# Mutating a minibinder against GTP cyclohydrolase 1

The target is GTP cyclohydrolase 1 from Janthinobacterium sp.

Target sequence: MKQPIHTDPAKPDDFSTEDWRRLLTHLGENADRQGLRETPQRVEKAWKHWTSGYDQDPAEILKVFEDGAEQYNELIVVRGIPVYSHCEHHLAPFFGTATIGYTPNGKIVGLSKLTRLVDCFAKRLQVQERLTIQIADTLMEHVQPLSVGVVIRCRHMCMESRGIRTPGEETVTSALLGEMRTNLGLRNEFLMLAREKD

Starting binder sequence: GDDFKEDALEYLDDIALSFELFAIFAIASGSYDLSEEDFEYYLSIFEEILKNFAANYDEDYTEIFEEFEKYMYDLYNEYFNK

Co-folded model of the target and the binder:
Amino acid sequence: MKQPIHTDPAKPDDFSTEDWRRLLTHLGENADRQGLRETPQRVEKAWKHWTSGYDQDPAEILKVFEDGAEQYNELIVVRGIPVYSHCEHHLAPFFGTATIGYTPNGKIVGLSKLTRLVDCFAKRLQVQERLTIQIADTLMEHVQPLSVGVVIRCRHMCMESRGIRTPGEETVTSALLGEMRTNLGLRNEFLMLAREKD
Amino acid sequence: GDDFKEDALEYLDDIALSFELFAIFAIASGSYDLSEEDFEYYLSIFEEILKNFAANYDEDYTEIFEEFEKYMYDLYNEYFNK
Repeated sequence: MKQPIHTDPAKPDDFSTEDWRRLLTHLGENADRQGLRETPQRVEKAWKHWTSGYDQDPAEILKVFEDGAEQYNELIVVRGIPVYSHCEHHLAPFFGTATIGYTPNGKIVGLSKLTRLVDCFAKRLQVQERLTIQIADTLMEHVQPLSVGVVIRCRHMCMESRGIRTPGEETVTSALLGEMRTNLGLRNEFLMLAREKD
Repeated sequence: GDDFKEDALEYLDDIALSFELFAIFAIASGSYDLSEEDFEYYLSIFEEILKNFAANYDEDYTEIFEEFEKYMYDLYNEYFNK
């Protein structure tokens, strides 16, 4: 009989710079030319960075809240949070901004924590719709606000036709939870703020 | 602020690494050329995003973006010019 799939408790082989080098050769390049000599190392570093969200725990990011904010219960809206992620279909970037709104119920999240929550999910292979929902659901679960709204506006580099230069083309996705879904006045206020520029 | 600078540099580093990889594969595959006009258009988008992000911190983004922009032009020239 053939050996088991795992011949020993060995870990799966690490993907390495040599595998990136082999890819360059497979694509028809000379991997030893000066312009590509450091490319395998740069690409390895880049993809480890862009997928670093898989190693992060959203609950740990949201564990600490702002002091002295337990009684604030008005809508908070944070705009202009950068989004940089990679489409799981083509491994091509999509980028833009996130707007997060929530009505606190005893806890307020710092701006940097919201940014890092977005990065946690964005630094994965993604679909914009899923990215949007993951942020909203995580906020609802760990901050337990009365309302959550997340709007993401991104441009996608994985265009089907070359040379397309259509300024302002964005894919817009939203996730609305809690009172943001049921209170029309609150929802309208949030969505109006999400459309405004600084 | 230290939080703004750290988060801004993370964002800009993502772009720079992504652009380098994209350029390498685009050139290797023979798929397309990137004009300087298109490159500058994308830089303007990234600048606007950083500007709005900096406003959340009441910070000035311009020095950080100028350093990033210089680096990005070096990459562009390396891969797409000449």

All structures and changes in binding described here are computed predictions, unconfirmed by experiment.

## 1. Asp14Pro

Asp14Pro is expected to hurt binding relative to the starting design, our initial parent sequence. Asp14, in the binder's first helix, hydrogen-bonds to target His49, rests against target Tyr84 and forms a salt bridge with target Lys123. The mutant cannot be placed reliably, so its contacts are unknown. Proline removes both the charge and a backbone hydrogen-bond donor, and either might matter in this background.

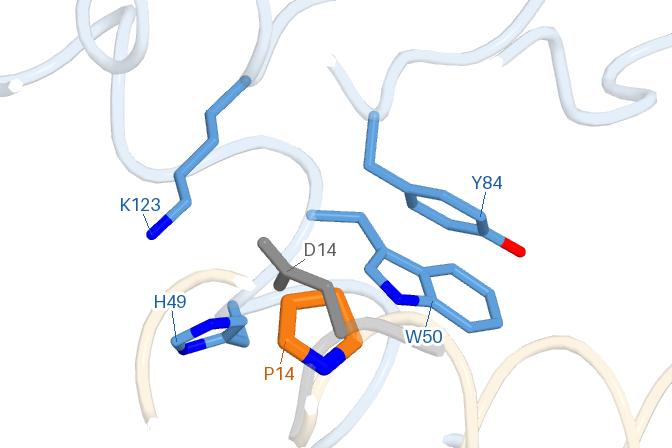
Asp14Pro, with the old side chain in gray, the new one in orange, and target His49, Trp50, Tyr84 and Lys123 in blue. Here and below, any dashes link polar atoms that lie close in one sampled model; the text counts only contacts that most of the models share.

## 2. Ile24Gln, Ala28Val, Tyr41Glu and Phe53Val

The mutant combining Ile24Gln, Ala28Val, Tyr41Glu and Phe53Val scores below the parent sequence. Gln24 trades packing for a hydrogen bond with target Thr39, Val28 makes fuller contact with target Glu29, and Glu41 still lies against target Pro167. Val53 keeps target Pro82 but falls short of target Thr115. Binder Asp3 and Glu6 also lose their salt bridges to target Arg116. The losses may outweigh the gains, but no single mutation can be blamed.

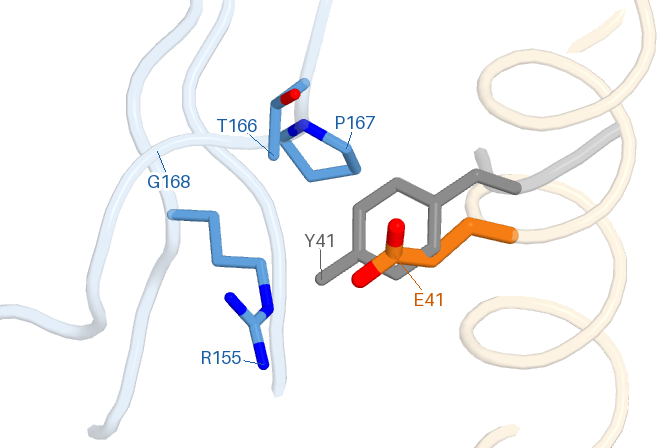
Tyr41Glu beside target Arg155, Thr166, Pro167 and Gly168.

## 3. Phe46Arg and Ile49Thr

Together, Phe46Arg and Ile49Thr are predicted to be severely damaging. In the binder's second helix, Phe46 normally covers target Tyr84 and Phe95, while Ile49 sits against target Pro82, Gly96 and Thr97. No dependable binding mode emerges for the mutant. A charge and a smaller polar side chain probably suit this largely nonpolar surface poorly.

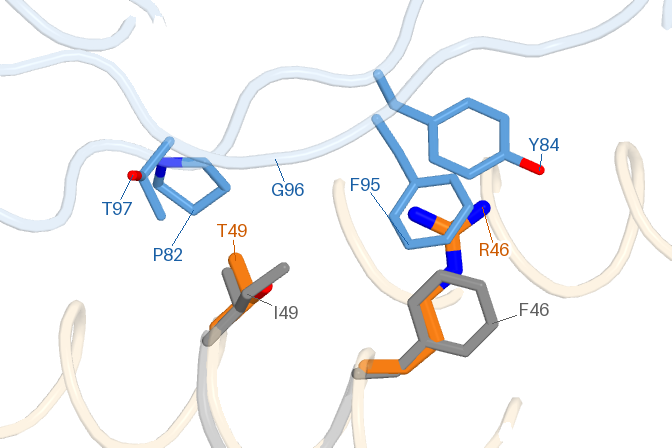
Phe46Arg and Ile49Thr, overlaid on the pose of the parent sequence, with target Pro82, Tyr84, Phe95, Gly96 and Thr97.

## 4. Asp38Leu

Asp38Leu is predicted to be tolerated, without a gain, so the parent sequence stays. This second-helix position gives up a salt bridge to target Arg165 and instead meets target Pro167, while binder Ile45 loses touch with target Phe95. The new nonpolar contact may roughly repay what is lost.

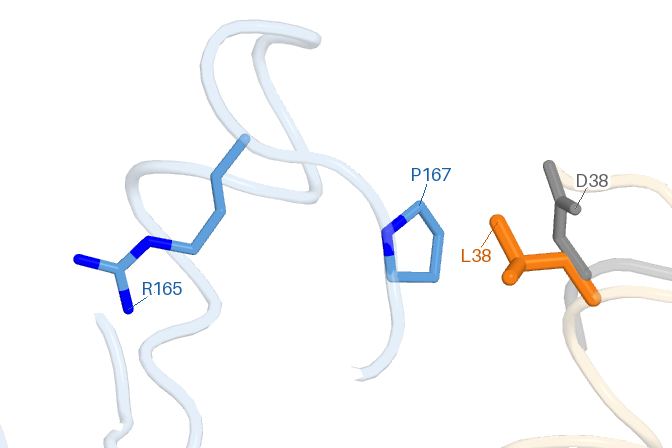
Asp38Leu with target Arg165 and Pro167.

## 5. Glu10Tyr, Asp38Glu, Phe46Leu and Ile49Thr

With Glu10Tyr, Asp38Glu, Phe46Leu and Ile49Thr, the binder scores far below the parent sequence. Glu10 and Asp38 originally pair with target Lys123 and Arg165, and the other two residues lie on the target's strands. The mutant's placement is too uncertain to say what survives. As in mutant 3, positions 46 and 49 both change, which casts suspicion on that patch without isolating a cause.

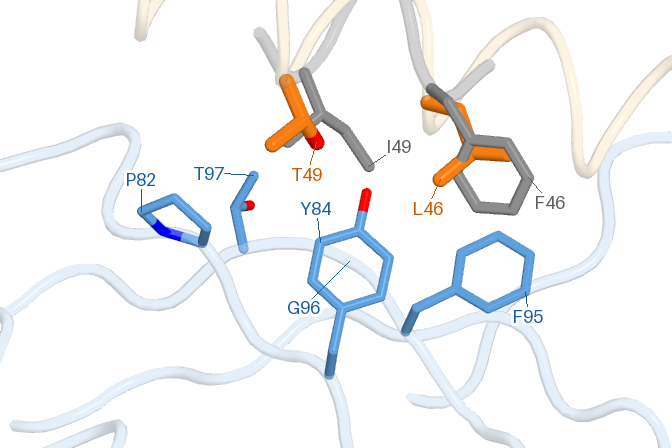
Phe46Leu and Ile49Thr near target Pro82, Tyr84, Phe95, Gly96 and Thr97.

## 6. Ser18Gly and Leu34Phe

The pair Ser18Gly and Leu34Phe is expected to help, and both enter the parent sequence. Ser18, in the first helix, touches target Trp50 and Tyr84 and hydrogen-bonds to the latter, whereas glycine only grazes them. Position 34, in a binder loop, has no consistent target contact before or after. The contacts do not explain the gain. Removing a side chain might ease the fit against the two rings, but either mutation could be responsible.

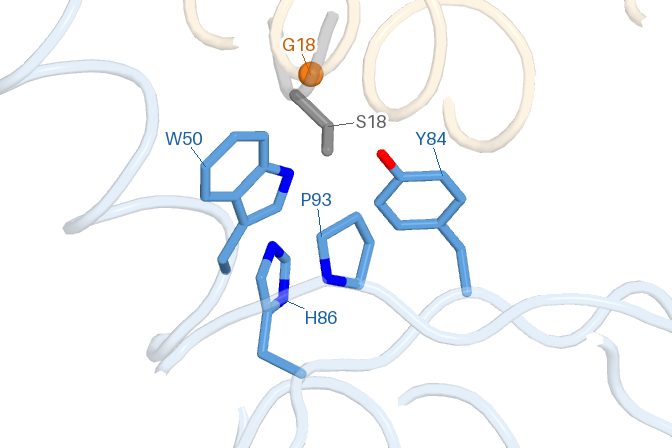
Ser18Gly with target Trp50, Tyr84, His86 and Pro93.

## 7. Tyr11Phe

Tyr11Phe is predicted to be advantageous and is carried forward. Tyrosine at this first-helix position contacts target Pro82, and phenylalanine reaches target Tyr84 as well. Next door, binder Glu10 gains a hydrogen bond to target His49. Only a hydroxyl has been removed, so a reasonable inference is that the ring settles better here with no polar group to accommodate.

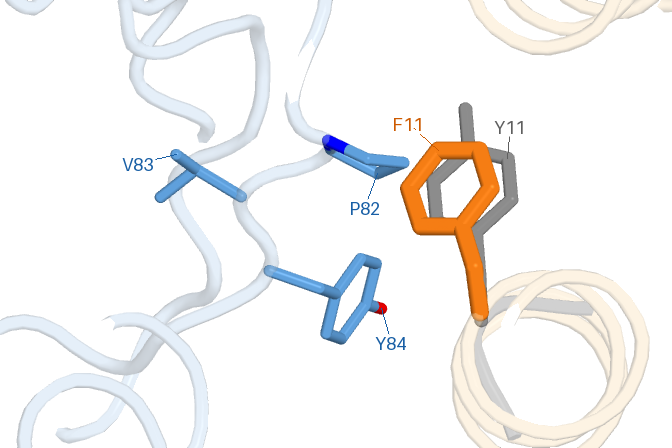
Tyr11Phe against target Pro82, Val83 and Tyr84.

## 8. Glu10Ser and Asp14Pro

Combining Glu10Ser with Asp14Pro gives a mutant that scores below the updated parent sequence. Both acids form salt bridges with target Lys123. Ser10 instead hydrogen-bonds to target Asp119 and Lys123, while Pro14 lies against target His49 and Tyr84 and makes a backbone hydrogen bond to target Trp50. Losing both charged partners of the lysine may contribute, although these contacts alone cannot establish the cause.

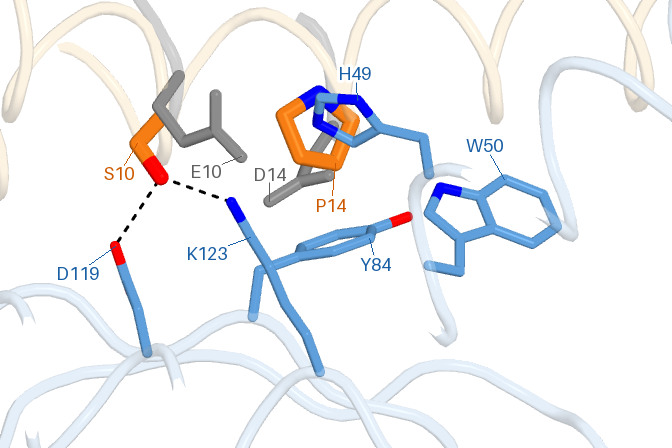
Glu10Ser and Asp14Pro with target His49, Trp50, Tyr84, Asp119 and Lys123.

## 9. Leu17Gln and Ala55Glu

Leu17Gln and Ala55Glu score about level with the parent sequence and are not kept. Leu17, in the first helix, touches target Ala46 and Trp50, and glutamine here retains only the alanine. Position 55 has no lasting target contact either way. Binder Tyr41 also leaves target Pro167, so these contacts seem dispensable in this setting.

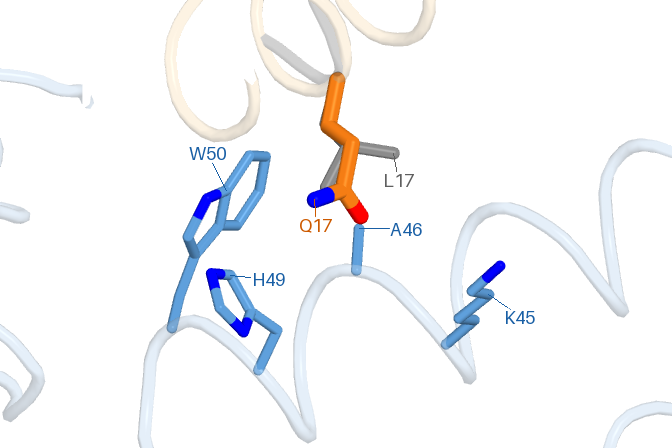
Leu17Gln beside target Lys45, Ala46, His49 and Trp50.

## 10. Phe11Met, Leu21Ile, Asp33Met and Asp38Leu

The set Phe11Met, Leu21Ile, Asp33Met and Asp38Leu is expected to hurt greatly. Met11 holds target Pro82 but loses target Tyr84. Ile21 preserves the contacts with target Val43 and Trp50, loop residue 33 stays unengaged, and Leu38 again exchanges target Arg165 for Pro167. Binder Glu6 and Asp7 lose their salt bridges to target Arg116. Since Asp38Leu alone is tolerated in the starting design, the missing ring and these bridges are likelier explanations, though neither is isolated.

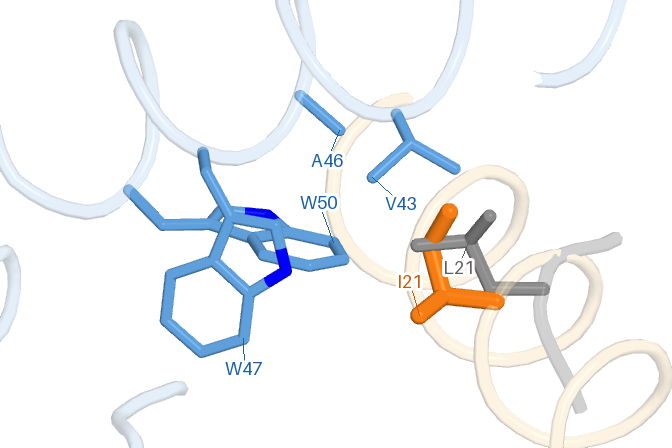
Leu21Ile among target Val43, Ala46, Trp47 and Trp50.

## 11. Ile15Val

Ile15Val is predicted to be neutral, leaving the parent sequence unchanged. Both side chains reach from the first helix to target Tyr84, which suggests that isoleucine's extra carbon adds little.

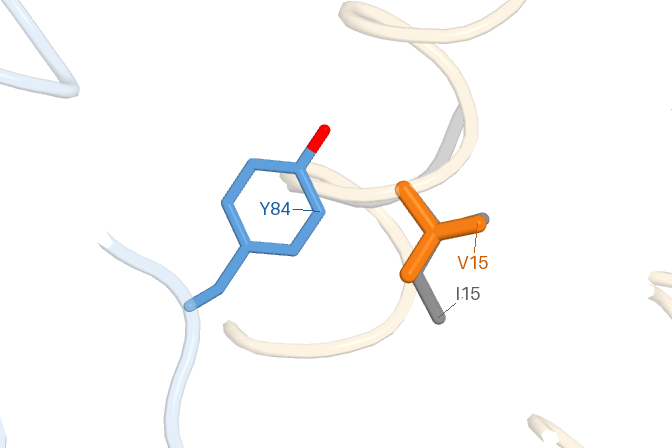
Ile15Val next to target Tyr84.

## 12. Asp3Glu, Asp14Pro, Leu17Gln and Tyr71Lys

Asp3Glu, Asp14Pro, Leu17Gln and Tyr71Lys are predicted to be tolerated as a group, but bring no gain and are not adopted. Glu3 stays against target Ser112 without the salt bridge to target Arg116, and position 71, in the third helix, remains off the interface. Pro14 again sacrifices the bridge to target Lys123 while contacting target His49, Trp50 and Tyr84.

Gln17 now hydrogen-bonds to target His49, perhaps replacing the bond that Asp14 supplies. Whatever cost proline carries in mutants 1 and 8, it can apparently be offset.

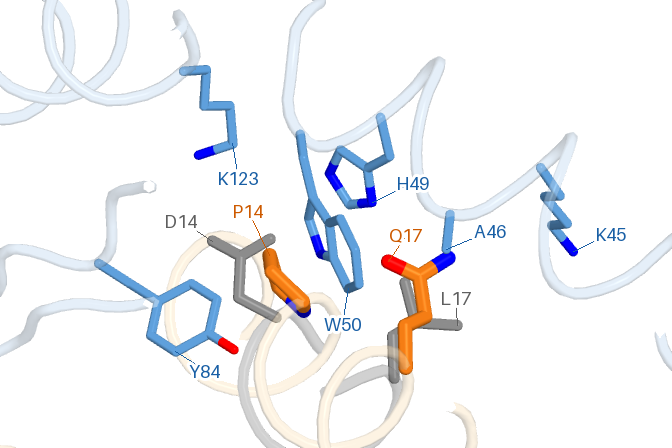
Asp14Pro and Leu17Gln with target Ala46, His49, Trp50, Tyr84 and Lys123.

## 13. Phe46Leu

On its own, Phe46Leu is predicted to be damaging. Leucine still touches target Phe95, and binder Ile49 now joins it there, but binder Tyr42 loses target Met157 and binder Ala28 loses target Glu29. The broad aromatic ring probably seats the second helix better than leucine can. This mutation may therefore account for part of the decline in mutant 5.

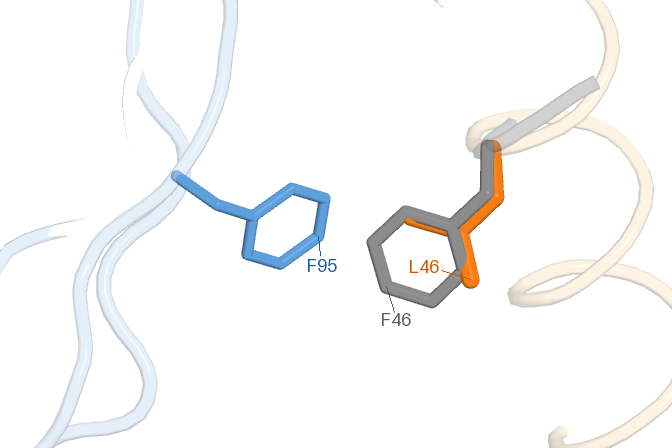
Phe46Leu facing target Phe95.

## 14. Glu10Ser, Ile15Val, Leu17Gln and Leu50Ile

The mutant carrying Glu10Ser, Ile15Val, Leu17Gln and Leu50Ile scores above the parent sequence and replaces it. Ser10 only brushes the target, giving up a hydrogen bond to target His49 and a salt bridge to target Lys123. Val15 keeps target Tyr84, Gln17 keeps target Ala46 and Trp50, and binder position 50 makes no regular target contact in either form.

Binder Phe11 adds target Val83, but it also does so in mutants 8 and 12, so that contact is not enough to explain the gain. Unlike mutant 8, this one retains Asp14 to pair with the lysine. No individual mutation can take the credit.

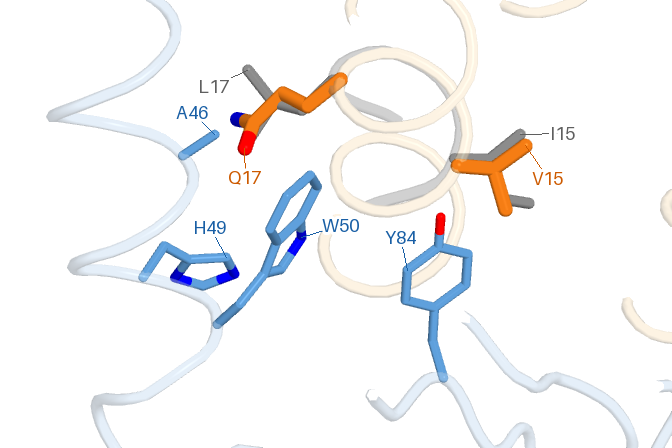
Ile15Val and Leu17Gln with target Ala46, His49, Trp50 and Tyr84.

## 15. Phe11Ile

Phe11Ile is expected to hurt, so phenylalanine stays. The ring spans target Pro82, Val83 and Tyr84, whereas isoleucine reaches only the proline. Binder Asp14 also comes close to the like charge of target Asp119. New contacts from binder Ile45 and Phe46 to target Phe95 and Tyr84 apparently do not compensate. As with methionine, the lost coverage suggests that this site prefers a flat ring.

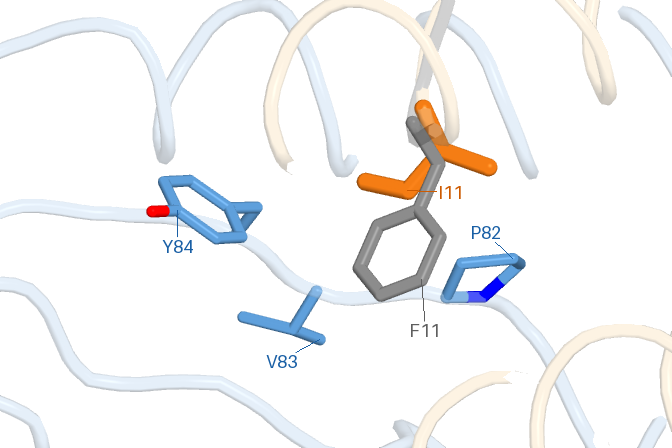
Phe11Ile alongside target Pro82, Val83 and Tyr84.

## The resulting design

The best design is mutant 14, which carries Glu10Ser, Tyr11Phe, Ile15Val, Leu17Gln, Ser18Gly, Leu34Phe and Leu50Ile. It scores far above the starting design, and its interface is predicted with confidence.

Final binder sequence: GDDFKEDALSFLDDVAQGFELFAIFAIASGSYDFSEEDFEYYLSIFEEIIKNFAANYDEDYTEIFEEFEKYMYDLYNEYFNK

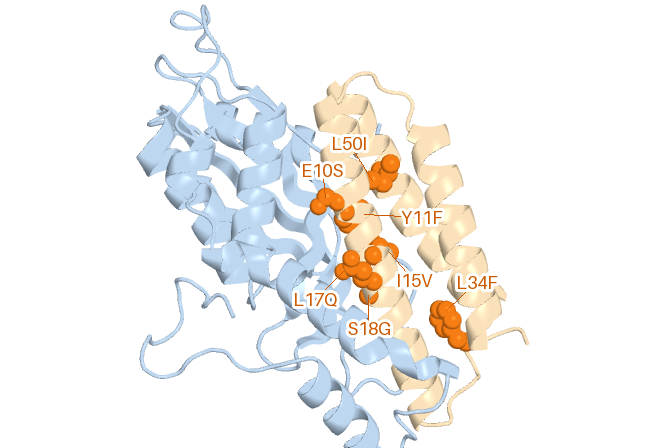
The final complex, with the target in pale blue, the binder in pale orange, and side chains that differ from the start as orange spheres.

## What this target wants from a binder

The predictions favor nonpolar coverage of the target's strands around Pro82, Tyr84 and Phe95. The clearest evidence is for phenylalanine at binder position 11, where it outscores tyrosine and isoleucine, and at 46, where it outscores leucine. Binder Ile49 and Phe53 extend that patch, and either valine or isoleucine serves at 15. Binder Leu21 and Ile24 cover the target's helical surface, where position 17 accepts leucine or glutamine. Binder Gly18 and Phe34 are favored as a pair, with Phe34 reaching target Ile164 in the final model.

Around this core, the best model keeps acids at binder positions 3, 6 and 7 for target Arg116, at 14 for target Lys123, and at 20 for target Arg42. The charges at binder positions 10 and 38 appear dispensable.

The predictions argue against removing the rings at 11 and 46. They also caution against smaller or more polar residues at 49 and 53, though these are tested only in combination. Proline at 14 is a risk, tolerated in just one of the settings tried.